# Nanobody mutations at a helical site on thioredoxin

Target, a thioredoxin from Clostridia: MKVINEAEFANEVKDGLVLVDFYADWCGPCKMLSPLLEEINSEDENIKIVKVNVDNSQFLANYFDIKSIPTLVLLKDGQFIHRLTGFRPKSVIKKLISQGK

Starting binder, a 119-residue nanobody (VHH): QWQLVESGGGLVQAGGSLRLSCTASGFTFSDYDMGWYRQTAGNEREWVAFIRRSGSSKYADSVKGRFTISRDNAKNTVYLQMNSLKPEDTAVYYCATGNKKYTFAFDYWGQGTPVTVSS

Predicted complex (target, then binder):
Amino acid sequence: MKVINEAEFANEVKDGLVLVDFYADWCGPCKMLSPLLEEINSEDENIKIVKVNVDNSQFLANYFDIKSIPTLVLLKDGQFIHRLTGFRPKSVIKKLISQGK
Amino acid sequence: QWQLVESGGGLVQAGGSLRLSCTASGFTFSDYDMGWYRQTAGNEREWVAFIRRSGSSKYADSVKGRFTISRDNAKNTVYLQMNSLKPEDTAVYYCATGNKKYTFAFDYWGQGTPVTVSS
């Protein structure tokens, strides 16, 4: 899963169904979430999963009003669909993704 | 043609204040979020603040509490009030606006207005 910055963001999320993982390196629950996202990425050919480090992009964290991490944001063709905050089981994340299909 | 024109930059002593203005034309100003960025020589542009079309605003940590972004939709103008200026605030300040479809994409930029804060 690619870690992207402010300059890359628009191009990475403009097309299709994209799940954005807002995280930080110091965040324990974020580390627990990452392997679940890897599993989903390998199983679902129609979802693109990217990561944004909130310590490296204050603009993106502020623009999406990220108040806690991890936060998952679902975009379709660059448009906001839904978000989830906090660590969630794989089944809950897959249910979120299905809302964009 | 979309146009953004910044003004109000200049030379000021540390601890002083400046108010930057950015006047927009060629688009429906009230439909767009507006932002301020700054750039020092040899560095990438740095985000400073944005204000949503709704009027809500956000700031980079380095300026929070010192800078205030505001907008006047009747004048097609966004402002940056800069107080308690530090030499580290020396930069060219750019007004930016975005893409209606991708509200996080700030694709249109002004020419910039230079700000120098002397120690």

The site was largely helical, spanning target residues E6 to K14 and Q58 to F64, with D65, G78 and Q79 at its edges. Binder F104, in CDR3, lay against a mostly hydrophobic patch formed by target F9, A10, V13, Y63 and F64. CDR2 covered the area around target N62 and Y63, and the framework reached target E6, Q58, F59 and N62.

All structures and binding effects described here were computed, and none was measured. Numbering is sequential along each chain and follows no antibody scheme. Each mutant was made from and compared with the parent, meaning the best design at that point.

## CDR2 and CDR3 around the hydrophobic patch

Y102F left predicted affinity about level with the parent's. This CDR3 residue rested against target K14 and G78 as either tyrosine or phenylalanine, suggesting that the hydroxyl added little to the ring's contribution. Y102 was kept.

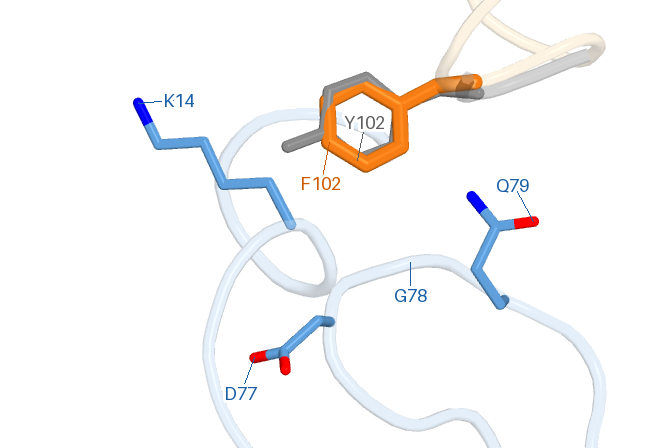
Y102F beside target K14, D77, G78 and Q79, with the old side chain in gray, the new one in orange and target residues in blue. The close-ups each come from a single predicted structure, whose polar contacts are dashed; the text follows the consensus of the predictions, so the two can differ.

Swapping in R52Y, K58Q and T103S gave a much weaker predicted binder. In the parent's CDR2, R52 hydrogen-bonded to the backbone of target Y63, while K58 touched target N62 and formed a salt bridge with D65. T103, in CDR3, lay against target Y63 and hydrogen-bonded to it. The mutant could not be placed reliably on the target, so the loss could not be traced to any one mutation.

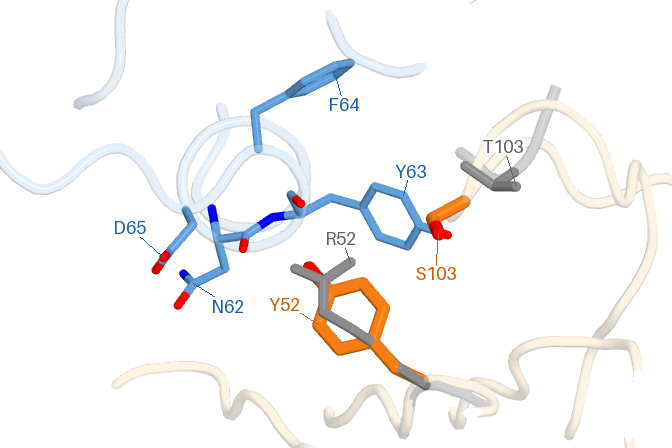
T103S and R52Y laid onto the parent's pose, near target N62, Y63, F64 and D65.

The R52K mutant looked neither better nor worse than the parent in the predictions. Lysine preserved the hydrogen bond to the backbone of target Y63 and also leaned against that residue. One long, positively charged donor apparently stood in for another, and R52 stayed.

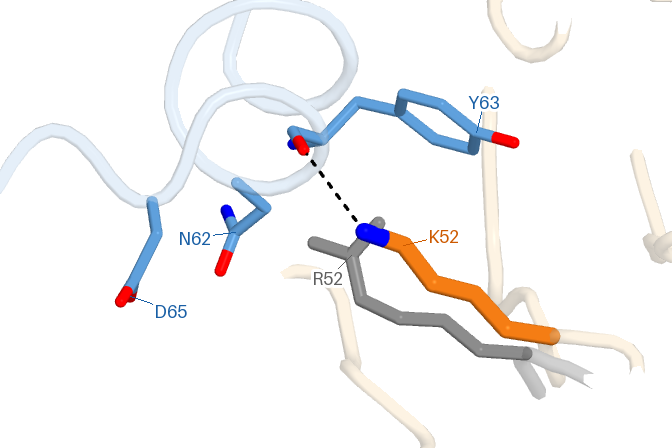
R52K beside target N62, Y63 and D65.

With K101Y, F104M and F106M, all in CDR3, predicted binding weakened. Binder position 101 lost its backbone hydrogen bond to target Q79. M104 met target F59, Y63 and F64 but no longer reached F9, A10, V13 or G78, while M106 stayed against F59. Binder D33 gained packing against target Y63, and T103 lost its hydrogen bond there. A flexible methionine may have covered the patch less well than a ring, though F104M was not tested alone.

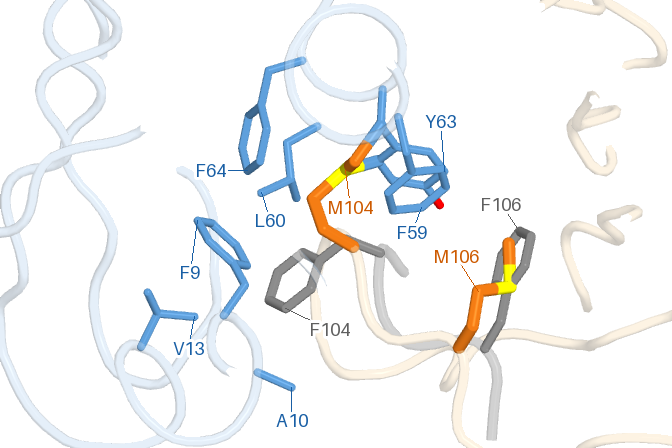
F104M and F106M among target F9, A10, V13, F59, Y63 and F64.

As for R52L, K58F, N99D and D107Q, modelled binding suffered badly. The first two removed the CDR2 side chains that bonded to the target's Y63 backbone and D65, whereas N99 and D107 in CDR3 had made no lasting contact. No dependable model of the complex emerged to show which changes mattered.

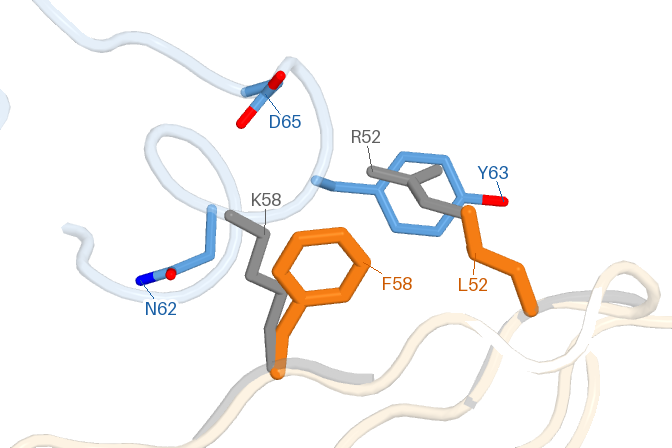
K58F and R52L laid onto the parent's pose, near target N62, Y63 and D65.

Bearing K58Y alone, the binder was predicted to bind less strongly. Tyrosine maintained the contact with target N62 but gave up the salt bridge to D65. In this parent, losing the charge, adding a bulky ring, or both may have been responsible.

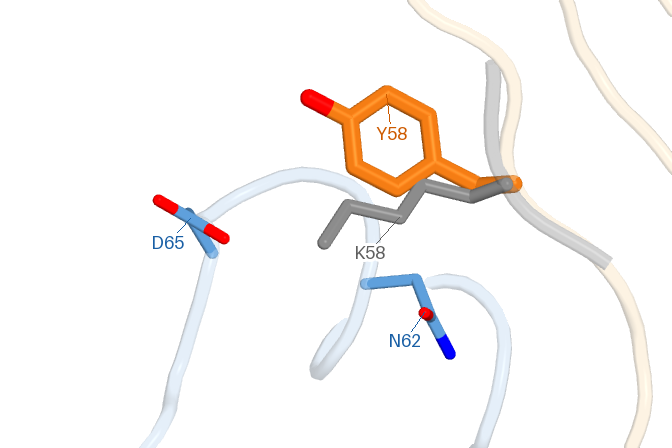
K58Y beside target N62 and D65.

## The binder residues surrounding target Y63

For F50W, Y59S and T103W, predicted affinity was sharply down. In the parent's CDR2, F50 lay against target F59, N62 and Y63, and Y59 only grazed N62. Tryptophans at binder positions 50 and 103 might have crowded target Y63, but the mutant's placement was too uncertain to confirm this.

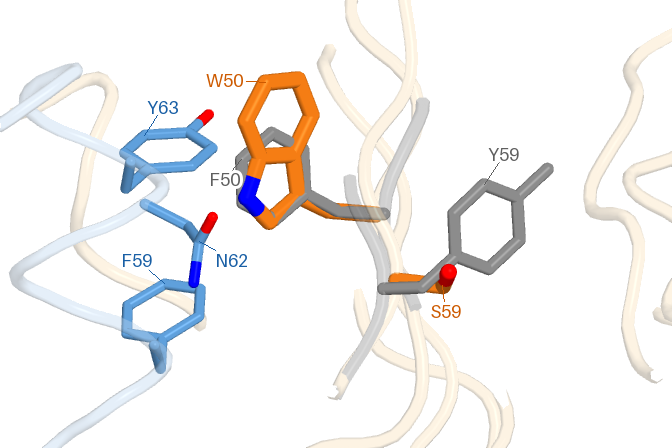
F50W and Y59S near target F59, N62 and Y63.

Introducing R52Y, K58T and T103F left a far weaker binder in the predictions. All three replaced side chains that had made polar bonds to target Y63 or D65, and position 103 again became much larger. Without a trustworthy bound structure, the new contacts remained unknown.

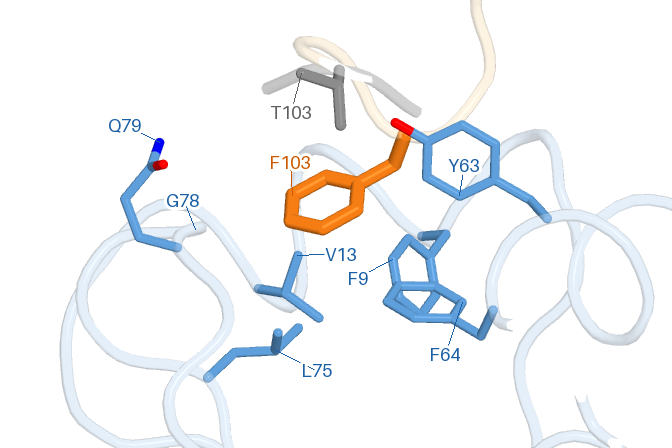
T103F with target F9, V13, Y63, F64, L75, G78 and Q79.

The mutant carrying F50Q, K101N and Y102D looked like a much worse binder than the parent when modelled. It removed the rings that had covered target F59, N62 and Y63 on one side and K14 and G78 on the other, and changed the residue whose backbone bonded to target Q79. Lost aromatic packing was a plausible cause, although no reliable pose was available to check it.

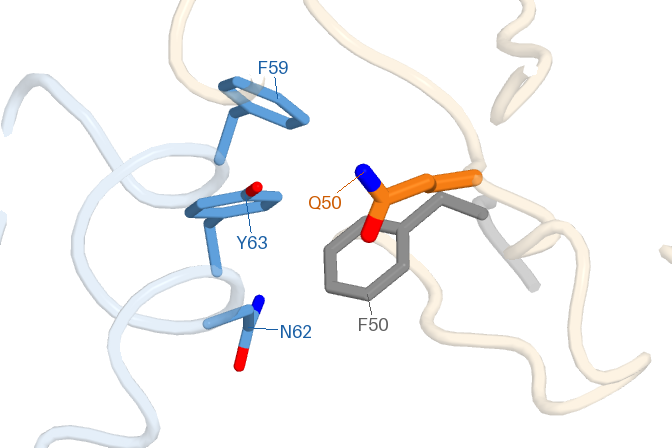
F50Q near target F59, N62 and Y63.

With R52E, K101N and T103L, computed binding fell steeply. The side chains at binder positions 52 and 103 could no longer donate hydrogen bonds to target Y63, and glutamate brought a negative charge near target D65. Repulsion may have contributed, but the complex could not be modelled with confidence.

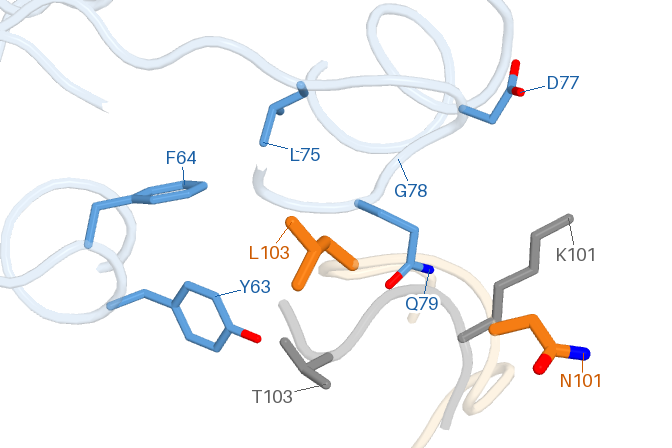
T103L and K101N near target Y63, F64, D77, G78 and Q79.

In the case of R52I, predicted binding suffered. Arginine had reached the backbone of target Y63, whereas isoleucine made no persistent contact. Together with the tolerated lysine, this suggested that a long, polar side chain suited the position better than a short, branched hydrophobic one.

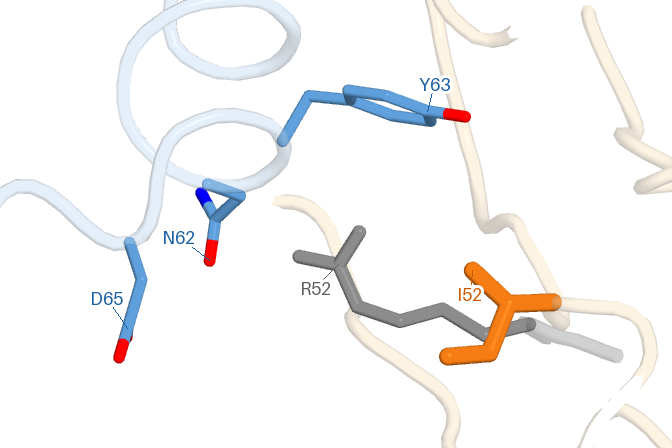
R52I beside target N62, Y63 and D65.

Carrying T103P, the binder was predicted to hold the target more strongly, and this mutant became the parent. Proline gave up threonine's hydrogen bond and only brushed target Y63, so the contacts did not explain the gain. One possibility is that its restricted backbone helped CDR3 adopt the bound shape.

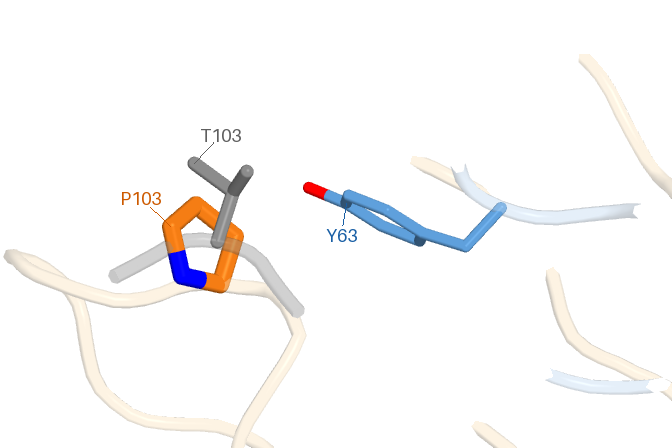
T103P beside target Y63.

F50Y, R52G and P103L together sent predicted affinity far below the new parent's. They added a hydroxyl to the ring facing target F59, N62 and Y63, removed the side chain bonded to the Y63 backbone, and replaced the proline. Looser loops may have played a part, but the mutant had no well-defined position on the target.

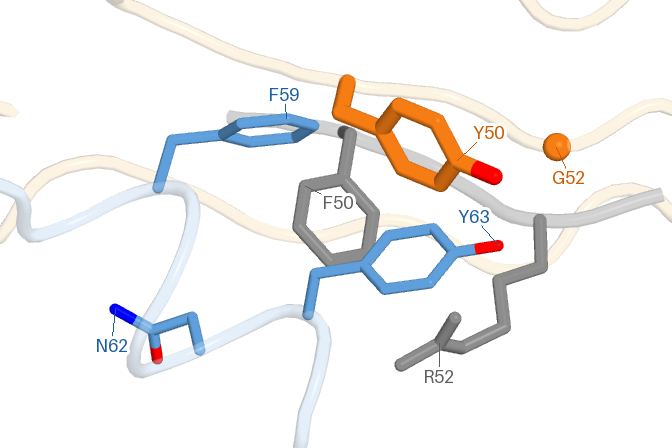
F50Y and R52G near target F59, N62 and Y63.

Swapping in F50Y by itself produced a weaker predicted binder. Tyrosine stayed against target F59 and Y63 but lost N62. New packing of binder R52 against target Y63, and of binder F104 against target F59, evidently did not compensate. The hydroxyl seemed to fit poorly among this parent's side chains.

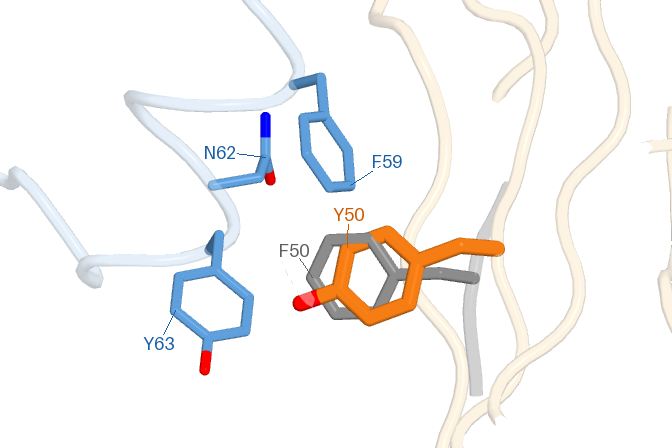
F50Y beside target F59, N62 and Y63.

## The CDR3 contacts at target A10 and G78

The K101R, F104Y and A105L mutant looked like a better binder in the predictions and replaced the parent. R101 kept the backbone hydrogen bond to target Q79. Y104 retained the ring's contacts with target F9, A10, V13, Y63 and F64 and added a hydrogen bond to the backbone of G78. L105 settled against target A10, which alanine had scarcely reached, and binder R52 gained packing against target Y63. The new bond and the fuller hydrophobic coverage were both plausible contributors, but no mutant separated them.

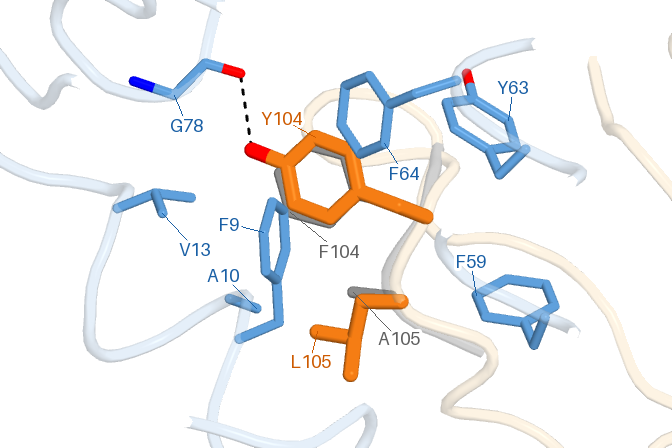
F104Y and A105L among target F9, A10, V13, F59, Y63, F64 and G78.

## The CDR2 face and its neighbours

With D33N, F50Y, K58L and G98A, predicted binding improved, and all four were carried forward. In CDR1, D33 had by then only a marginal contact with target Y63, and N33 had no stable one. Position 98, in CDR3, made no steady contact before or after. Y50 again lost target N62, while L58 touched N62 without the salt bridge to D65. Binder R52 lost both its hydrogen bond and its packing at target Y63.

These losses could not account for the improvement. Because F50Y alone had been unfavorable in an earlier parent, either its effect depended on its surroundings or the other mutations outweighed its cost.

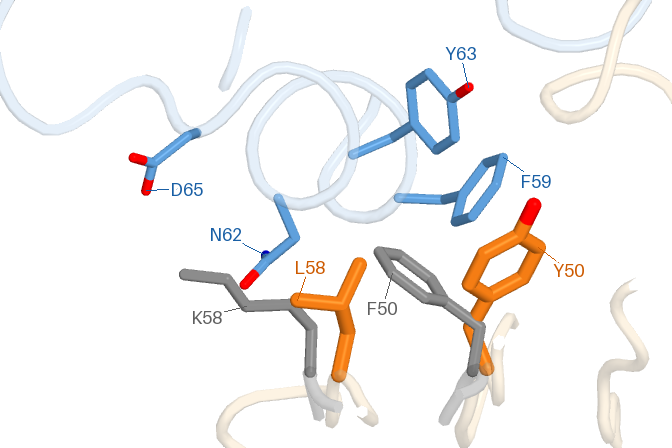
F50Y and K58L near target F59, N62, Y63 and D65.

## The whole interface

That last mutant was the best design overall, with a confidently modelled interface and far better predicted binding than the start. It carried D33N, F50Y, K58L, G98A, K101R, T103P, F104Y and A105L.

Final binder: QWQLVESGGGLVQAGGSLRLSCTASGFTFSDYNMGWYRQTAGNEREWVAYIRRSGSSLYADSVKGRFTISRDNAKNTVYLQMNSLKPEDTAVYYCATANKRYPYLFDYWGQGTPVTVSS

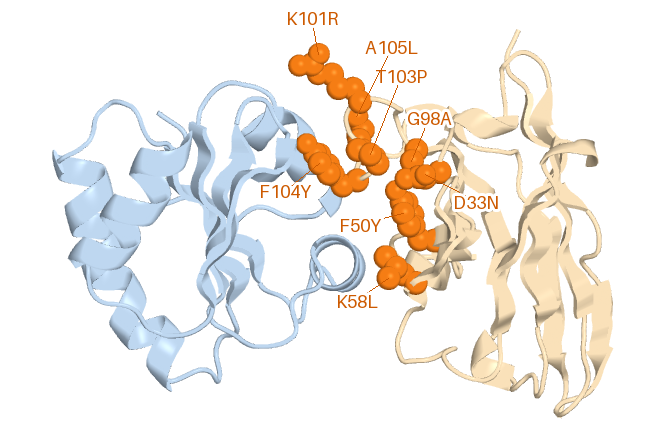
The final complex, with the target in pale blue, the binder in pale orange and the side chains that differ from the start as orange spheres.

The predictions favored a binder that covered the target's hydrophobic patch with CDR3. The preferred arrangement had an aromatic ring at binder position 104, where tyrosine also bonded to target G78, with leucine at 105 against target A10. Proline at 103 was the only mutation predicted to help on its own. Either tyrosine or phenylalanine served at 102, position 101 bonded to target Q79 through its backbone, and F106 covered target F59.

Outside CDR3, the favored designs kept phenylalanine or tyrosine at binder position 50, against target F59 and Y63. Arginine and lysine did about equally well at 52, and position 58 held lysine or, alongside other mutations, leucine. Framework residues Y37, W47 and D61 supplied contacts with target E6, Q58, F59 and N62 and were never varied.

The predictions argued against isoleucine at binder position 52, tyrosine at 58, F50Y alone, and the combination that put methionines at 104 and 106. Every mutant that changed R52 along with other positions, or placed a large side chain at 103, fared far worse, though none isolated the cause. Overall, the predictions favored preserving aromatic and hydrophobic coverage of the helices, while the hydrogen bonds to target Y63 and the salt bridge to D65 could be given up in a suitable context.